# Walking an antibody across a lysine-rich PAAR surface

The binder covers a face of strands and loops that is dense in lysine, with an exposed phenylalanine and proline at one side and two cysteines near the middle. This face belongs to the target, a PAAR domain-containing protein from the Telluria group; PAAR proteins are known for capping the spike of type VI secretion systems. The binder is an antibody Fv, a heavy-chain and a light-chain variable domain. All structures and outcomes here are computed, and no laboratory measurement of affinity supports them.

Target sequence: MDLTGDHMKDSKGRGVVRLGDKTSHGGKVISACSDFKVLNKAVVLQGDKVVCPKCKGTFPIQPKKGDRTHDGKLVAYDGDKAVCGAKLLSSIQ

Starting binder: VH: EVQLVESGGGLVQPGGSLRLSCAASGFSISDYYIHWVRQAPGKGLEWVGWIWAGDGDTDYADSVKGRFTISADTSKNTAYLQMNSLRAEDTAVYYCARLEHGSFYWGQGTLVTVSS VL: DIQMTQSPSSLSASVGDRVTITCRASQDIDYYLAWYQQKPGKAPKLLIYSASKLQSGVPSRFSGSGSGTDFTLTISSLQPEDFATYYCQQYYTTTLTFGQGTKVEIK

Predicted complex (target, then binder):
């Protein structure tokens, strides 16, 4: 499912995080939901993975409690963090 | 080189207060979670709470909520644990820690003894 | 919160023995599990991360396995310096929880 509009941002205007988006630690998101896309890229949920060069490993994403869930997992938005502390940087303006 | 150094432990009476410090070097605390973990004598490790120093967000274990406050001064690259209404069960070595591969930079700890 | 149940709580073994310690999570934590060694008076030392990856400088006699809810730390040939307490710890969430510990005593 590839959605636009209301699914691109949360109620605070933060862009949704998608597969391949970068992090503030110089890493990137390397996993995402298989059945939920925004603008043809898979949407990232709680428990999805970042690879982090500064923290030397792969870490799960834990969004702050927020607007939306998909299959019971929180959707990640710009500024949400991986467990190592890296901020997710959404490519959605 | 990443280092974390705890200080400020000591002997305090029940109901008293104490502030611990976690001085960091080799990285900026503003970009990371800084965790506090404690270990009572002869017991296991217990997570106390964290701060993400860049935005001041915090979380706490239920056992310390309302009594402990974690804060940070990013200009000093230091996190703090303010402990109030101390109880005998708060007696422990307190560590601060930063995750890398699941946590690996612990100080030597600072002992807090809560006793009459 | 995710509970981590570790077993056994203690064991005695001889130098050269194969030692196995298990850790069970109360929910699926994928592979986000670390193993620590702690000696008296010292801070915990990371041995294994991502369930099975050996931390730099840790002897190859240590290994980890498992995913999901069931995890194992193995010491293939126990050495005198391995006398310590071992903890598992999940990092699937930022509310970091630890197993109760396993004390390994050398006979």
């Amino acid at each position: 499912m590839d959605l636009t509009g209301d699914h691109m941002k949360d109620s605070k205007g933060r862009g949704v995080v998608r597969l391949g988006d970068k992090t503030s630690h110089g890493g990137k998101v390397i996993s995402a939901c298989s059945d939920f896309k925004v603008l043809n890229k898979a949407v990232v949920l709680q428990g999805d993975k970042v690879v982090c060069p500064k923290c030397k490993g792969t870490f799960p994403i834990q969004p702050k409690k927020g607007d939306r869930t998909h299959d019971g997992k929180l959707v990640a938005y710009d500024g949400d963090k991986a467990v190592c502390g890296a901020k997710l940087l959404s490519s959605i303006q | 080189e990443v280092q974390l150094v705890e200080s400020g432990g000591g002997l305090v009476q029940p109901g008293g207060s104490l502030r611990l410090s976690c001085a960091a070097s080799g990285f900026s605390i503003s970009d990371y979670y800084i965790h506090w973990v404690r270990q009572a004598p002869g017991k296991g490790l217990e997570w106390v709470g964290w701060i993400w120093a860049g935005d001041g967000d915090t979380d706490y274990a239920d056992s310390v909520k309302g009594r402990f406050t974690i804060s940070a001064d990013t200009s000093k690259n230091t996190a703090y644990l303010q402990m109030n209404s101390l109880r005998a069960e708060d007696t422990a070595v307190y560590y601060c820690a930063r995750l890398e591969h699941g946590s690996f930079y612990w100080g030597q700890g600072t002992l807090v003894t809560v006793s009459s | 919160d995710i509970q981590m149940t570790q077993s056994p709580s203690s064991l005695s073994a001889s130098v050269g023995d194969r030692v196995t310690i298990t850790c069970r999570a109360s929910q699926d934590i994928d592979y986000y599990l670390a193993w620590y060694q702690q000696k008296p008076g010292k801070a915990p030392k990371l041995l294994i991360y991502s369930a099975s990856k050996l931390q730099s400088g840790v002897p190859s006699r240590f290994s980890g396995s498992g995913s999901g809810t069931d995890f194992t730390l193995t010491i293939s040939s126990l050495q005198p310096e391995d006398f310590a307490t071992y903890y598992c710890q999940q990092y699937y969430t930022t509310t970091l929880t630890f197993g109760q510990g396993t004390k390994v005593e050398i006979k």

Numbering runs sequentially along each chain, so it differs from the usual antibody schemes. In the starting model, the heavy chain lies over His25, Lys54 to Lys56 and Lys81 to Lys87 of the target. The light chain covers Gly47, Lys49, Phe59, Pro60 and Gln62. Acidic binder residues pair with several of the lysines. This design is the first template, and each mutant is compared with the template of its moment.

## 1. Heavy-chain His101Val / light-chain Tyr91Trp

Heavy-chain His101, in CDR-H3, packs on target Lys56 and its side chain hydrogen-bonds to that residue's backbone. Light-chain Tyr91, in CDR-L3, packs on Phe59. Together the two substitutions are predicted to be severely damaging, and the template stays. Val101 only grazes Phe59, while Trp91 still packs there. Hydrogen bonds from heavy-chain Trp52 to Gly85 and from light-chain Thr94 to Gln62 also vanish. Valine cannot replace histidine's polar contact, which probably contributes, but the pair hides each share.

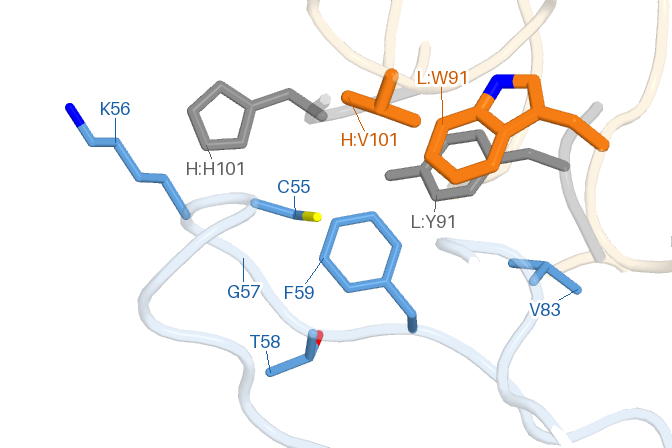
Heavy-chain His101Val and light-chain Tyr91Trp near target Cys55 to Phe59 and Val83, with old side chains in gray, new ones in orange and target residues in blue. These views use one predicted model apiece and draw its polar contacts as dashes; a bond that most other predictions lack is treated as absent in the text.

## 2. Heavy-chain Asp31Leu

Asp31 sits in CDR-H1, where its backbone, not its side chain, hydrogen-bonds to target His25. Predicted affinity falls with leucine, so the template is unchanged. The backbone bond survives, yet the salt bridge between light-chain Asp30 and Lys49 is lost. A likely reason is that leucine removes a negative charge from a binder facing many lysines.

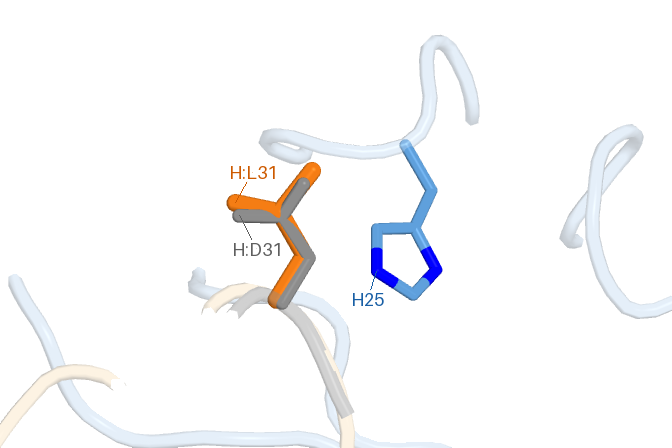
Heavy-chain Asp31Leu beside target His25.

## 3. Heavy-chain Glu100Tyr

Glu100, in CDR-H3, packs on target Cys55 and Lys56 and forms a salt bridge with Lys56. Replacing it with tyrosine is predicted to be advantageous, and this mutant becomes the template. The salt bridge goes, but Tyr100 packs on the same two residues. Perhaps the broad aromatic ring, lying against the cysteine and the lysine's carbon chain, repays the lost charge pair.

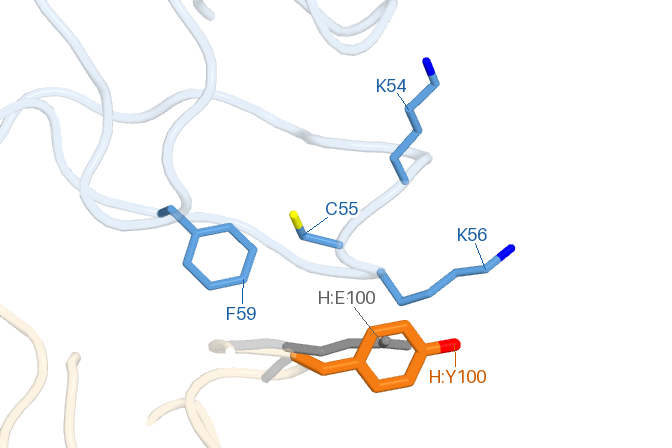
Heavy-chain Glu100Tyr near target Lys54, Cys55, Lys56 and Phe59.

## 4. Heavy-chain Leu99Tyr / light-chain Tyr32Ile

In CDR-H3, Leu99 packs on target Val83; in CDR-L1, Tyr32 packs on Phe59 and Pro60. The double mutant is predicted to bind less well than the template, which is kept. Tyr99 reaches more of the target, packing on Phe59, Val83 and Cys84, but Ile32 loses Phe59 and touches Lys49 and Pro60 instead. Heavy-chain His101 also gives up its contacts with Lys56. Losing an aromatic partner for Phe59 may be part of the cost, though the substitutions were not separated.

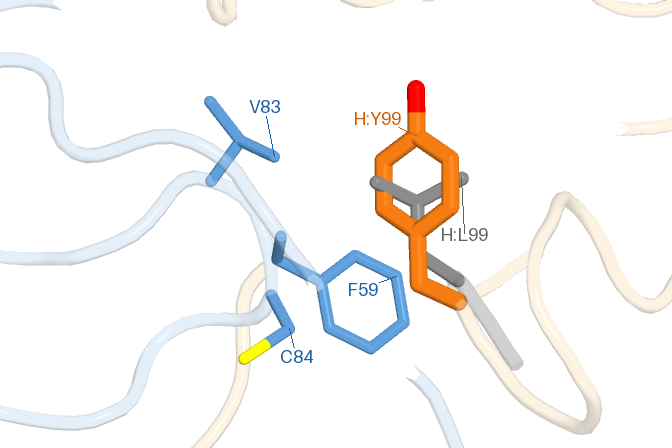
Heavy-chain Leu99Tyr with target Phe59, Val83 and Cys84.

## 5. Light-chain Tyr32Ala / light-chain Tyr92Leu

Tyr32 again packs on target Phe59 and Pro60, and Tyr92, in CDR-L3, packs on Gly47. Shrinking both side chains is predicted to be damaging; the template remains. Ala32 just brushes Pro60, and Leu92 makes only loose contact with Gly47, Pro60, Gln62 and Val83. The simplest inference is lost packing area, with no way to divide the blame.

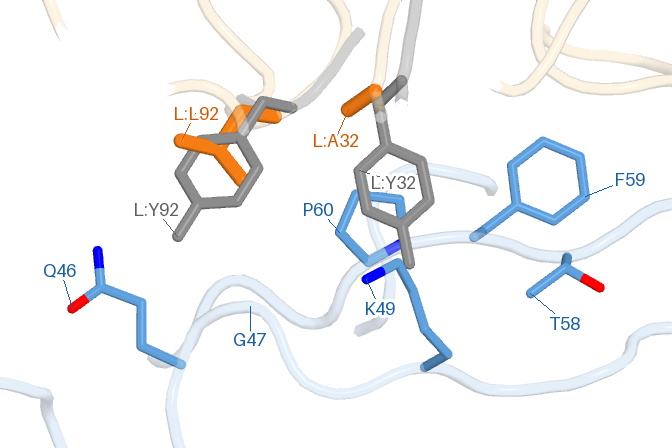
Light-chain Tyr92Leu and Tyr32Ala near target Gln46, Gly47, Lys49, Thr58, Phe59 and Pro60.

## 6. Light-chain Tyr31Ile / light-chain Tyr32Phe

These neighbors in CDR-L1 both carry rings: Tyr31 packs on target Lys49, Tyr32 on Phe59 and Pro60. Predicted affinity rises when both change, and the double mutant is the new template. Ile31 holds no steady contact, whereas Phe32 packs on Lys49, Phe59 and Pro60, and heavy-chain Leu99 now packs on Phe59 too. Keeping an aromatic ring at position 32 while shedding its polar hydroxyl plausibly suits this greasy patch, but the credit belongs to the pair.

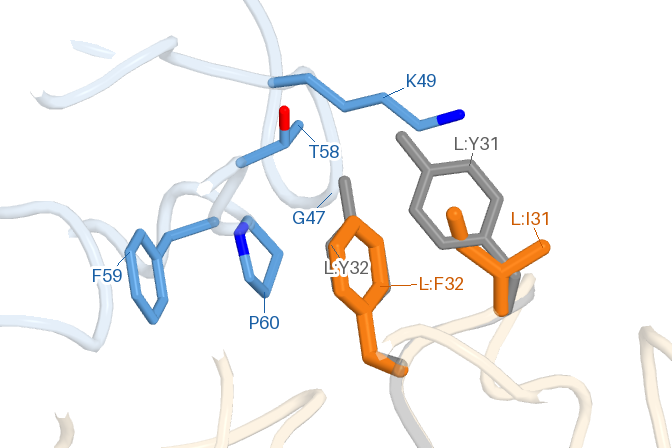
Light-chain Tyr32Phe and Tyr31Ile near target Gly47, Lys49, Thr58, Phe59 and Pro60.

## 7. Heavy-chain Arg98Val / light-chain Phe32Ile

Arg98, at the start of CDR-H3, lightly touches target Lys54 and Cys55. Phe32 packs on Lys49, Phe59 and Pro60. For this pair the prediction is damaging, and the template carries on. Val98 touches nothing steadily, Ile32 keeps only Phe59, and the whole modelled pose shifts. Heavy-chain Asp31 and Tyr32 lose His25, while other contacts appear near Lys54, Lys56 and Gly85. With so much moving at once, the contacts do not single out a cause.

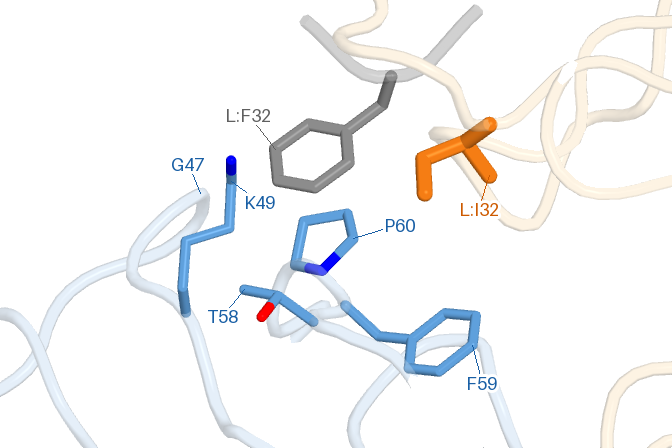
Light-chain Phe32Ile near target Gly47, Lys49, Thr58, Phe59 and Pro60.

## 8. Heavy-chain Gly102Glu / light-chain Phe32Ile

Gly102, in CDR-H3, scarcely meets target Phe59, and Phe32 packs as before on Lys49, Phe59 and Pro60. Predicted affinity falls, leaving the template in place. This happens although Glu102 packs on Gly57, Thr58 and Phe59 and its side chain hydrogen-bonds to the backbone of Thr58. Ile32 loses Phe59, and so does light-chain Tyr91. The new contacts evidently do not offset the weaker aromatic cluster, if that is indeed the cause.

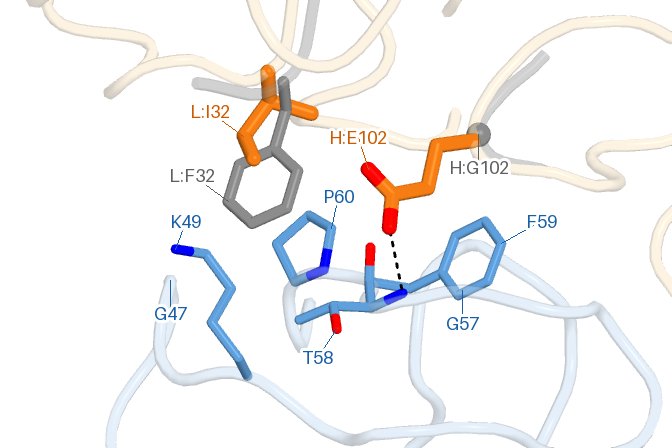
Light-chain Phe32Ile and heavy-chain Gly102Glu near target Gly47, Lys49, Gly57, Thr58, Phe59 and Pro60.

## 9. Heavy-chain His101Glu

In the current template, His101 packs on target Lys56 and shares a backbone-to-backbone hydrogen bond with Cys55. Glutamate is predicted to be tolerated, with affinity about level, so the template is not replaced. Glu101 keeps both contacts. No salt bridge to Lys56 appears in the model, which fits the absence of a gain.

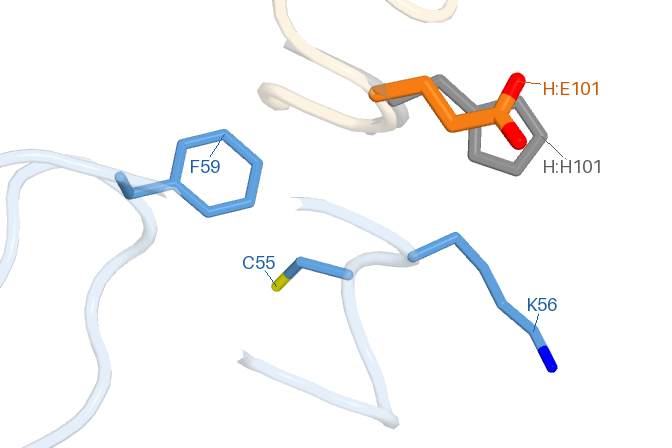
Heavy-chain His101Glu near target Cys55, Lys56 and Phe59.

## 10. Light-chain Asp30Trp / light-chain Tyr91Phe

Asp30, in CDR-L1, forms a salt bridge with target Lys49, and Tyr91 packs on Phe59. The mutant is predicted to be worse than the template, which stands. Trp30 packs on Lys49 but cannot pair with its charge, and Phe91 has only loose contact with Thr58, Phe59, Pro60 and Val83. The lost salt bridge is a reasonable suspect, though Tyr91Phe may share the cost.

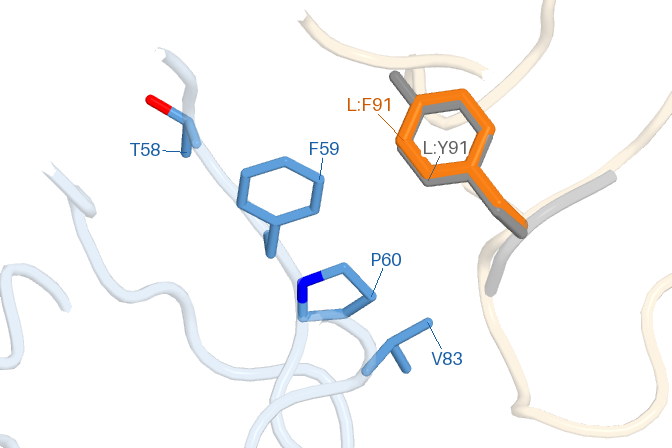
Light-chain Tyr91Phe near target Thr58, Phe59, Pro60 and Val83.

## 11. Heavy-chain Tyr33Phe / heavy-chain Tyr100Met

Tyr33, in CDR-H1, packs on target Lys81, Val83 and Gly85; Tyr100 packs on Cys55 and Lys56. Together these substitutions are predicted to be tolerated, neither helping nor hurting noticeably, and the template is retained. Phe33 and Met100 pack on exactly the same residues as their predecessors. Both are sizable and nonpolar, which probably preserves the packing.

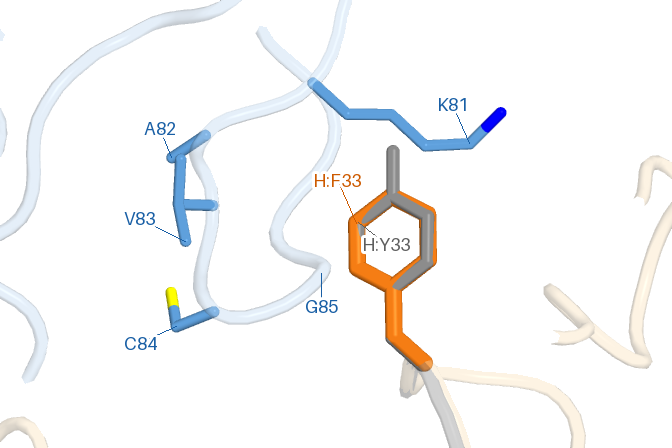
Heavy-chain Tyr33Phe near target Lys81 to Gly85.

## 12. Heavy-chain His101Asn / heavy-chain Phe104Leu

His101 packs on target Lys56 and bonds through its backbone to Cys55, while Phe104, at the end of CDR-H3, has no steady target contact. The pair is predicted to be advantageous and becomes the template. Asn101 keeps the backbone bond but not the packing. Heavy-chain Gly102 gains a backbone-to-backbone hydrogen bond with Lys56, and light-chain Ile31 now packs on Lys49. Leu104 still does not touch the target. A small resettling of the loop might explain the gain, but neither substitution can claim it.

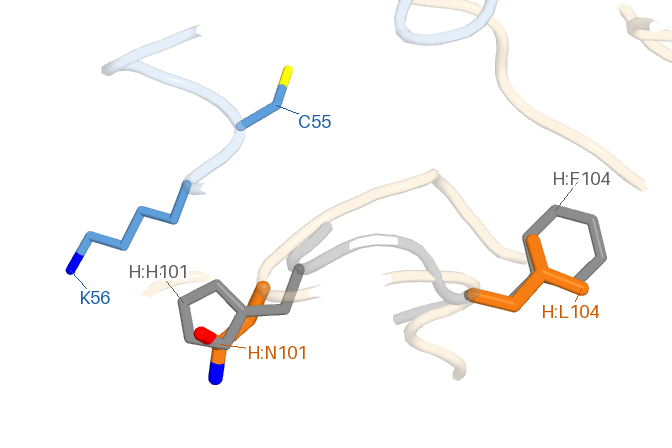
Heavy-chain His101Asn and Phe104Leu near target Cys55 and Lys56.

## 13. Heavy-chain Asp55Tyr / heavy-chain Arg98Asp

Asp55, in CDR-H2, forms a salt bridge with target Lys81, and the Arg98 side chain now hydrogen-bonds to the backbone of Lys54. Predicted affinity falls by a large margin, and the template holds. Tyr55 packs on Lys81 and Lys87, and heavy-chain Asp57 picks up a salt bridge with Lys81, but Asp98 has no steady contact. Hydrogen bonds from heavy-chain Gly102 and light-chain Thr94 disappear as well. Losing two polar anchors together likely matters, in unknown proportion.

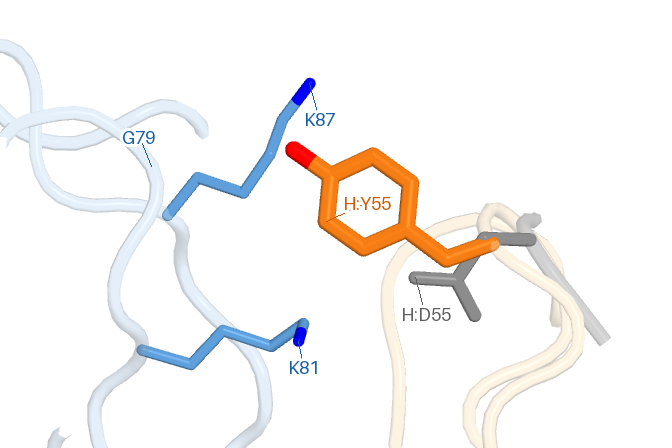
Heavy-chain Asp55Tyr near target Gly79, Lys81 and Lys87.

## 14. Heavy-chain Arg98Leu / light-chain Asp30Asn

The same Arg98 hydrogen bond to Lys54 is at stake, along with the salt bridge from light-chain Asp30 to target Lys49. This mutant is predicted to be damaging, so the template does not change. Leu98 makes no steady contact, and Asn30 merely skims Lys49. Asparagine resembles aspartate in size but lacks its charge, which probably accounts for the missing salt bridge.

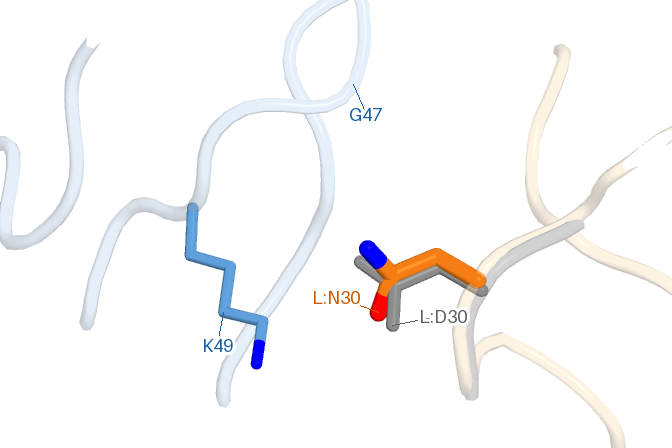
Light-chain Asp30Asn near target Gly47 and Lys49.

## 15. Heavy-chain Tyr32Thr

Tyr32, in CDR-H1, packs on target His25 and Cys55. Threonine is predicted to be tolerated at roughly equal affinity, and the template is kept. Thr32 has only faint contact with His25, Lys54, Cys84 and Gly85, and the Arg98 hydrogen bond is lost. In exchange, heavy-chain Asp31 forms a salt bridge with Lys54, which may balance the books.

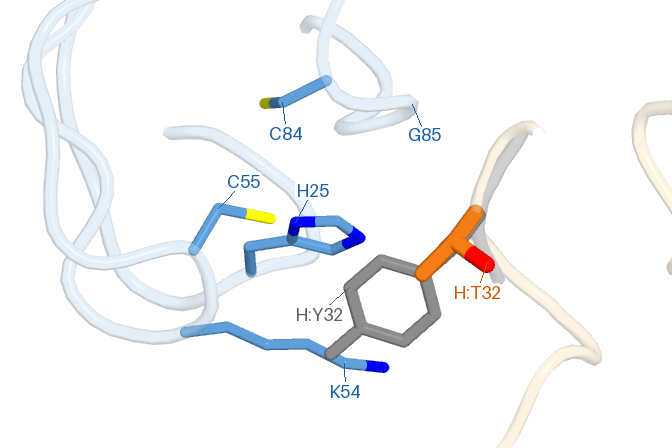
Heavy-chain Tyr32Thr near target His25, Lys54, Cys55, Cys84 and Gly85.

## The final design

The best design is the template set by the His101Asn / Phe104Leu mutant. It also carries heavy-chain Glu100Tyr and light-chain Tyr31Ile / Tyr32Phe, and its predicted affinity is far above that of the starting binder.

Final binder: VH: EVQLVESGGGLVQPGGSLRLSCAASGFSISDYYIHWVRQAPGKGLEWVGWIWAGDGDTDYADSVKGRFTISADTSKNTAYLQMNSLRAEDTAVYYCARLYNGSLYWGQGTLVTVSS VL: DIQMTQSPSSLSASVGDRVTITCRASQDIDIFLAWYQQKPGKAPKLLIYSASKLQSGVPSRFSGSGSGTDFTLTISSLQPEDFATYYCQQYYTTTLTFGQGTKVEIK

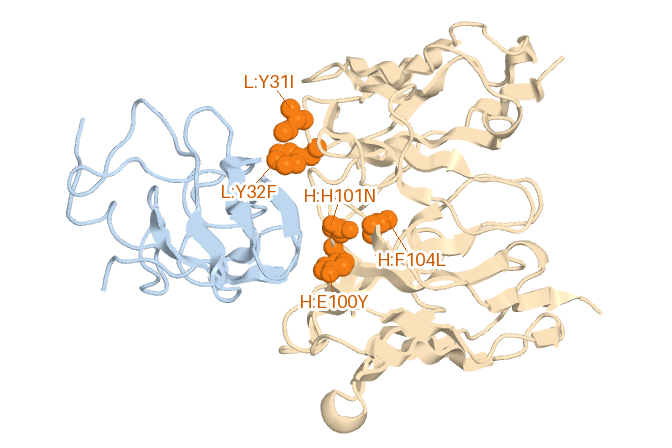
The whole final complex, with the target in pale blue, the binder in pale orange and the side chains that differ from the start as orange spheres.

## What this target wants from a binder

The predictions favor an aromatic side chain at light-chain position 32, against Phe59 and Pro60. Phenylalanine arrives in a better mutant, while every mutant with isoleucine or alanine there falls, always alongside a second substitution. Tyrosine looks worth keeping at light-chain 91, since tryptophan and phenylalanine appear only in losing pairs.

For the lysines, the predictions favor acidic residues at light-chain 30, facing Lys49, and heavy-chain 55, facing Lys81, though both were tested only in pairs. Heavy-chain Asp31 is better supported, because leucine alone is damaging. Charge is not needed everywhere: at heavy-chain 100, facing Cys55 and Lys56, tyrosine alone beats glutamate, and methionine is tolerated in a pair.

Arginine seems preferable at heavy-chain 98, as valine, aspartate and leucine all sit in losing pairs. Its hydrogen bond is not indispensable, however, since the tolerated Tyr32Thr mutant lacks it. Heavy-chain 101 is more permissive: glutamate is tolerated alone and asparagine sits in a winning pair, but valine belongs to a severely damaging one.

What to avoid, then, is trading aromatics for small or branched side chains around Phe59, or stripping negative charge opposite the lysines. Extra contacts are also no guarantee, as Leu99Tyr and Gly102Glu show within their losing pairs.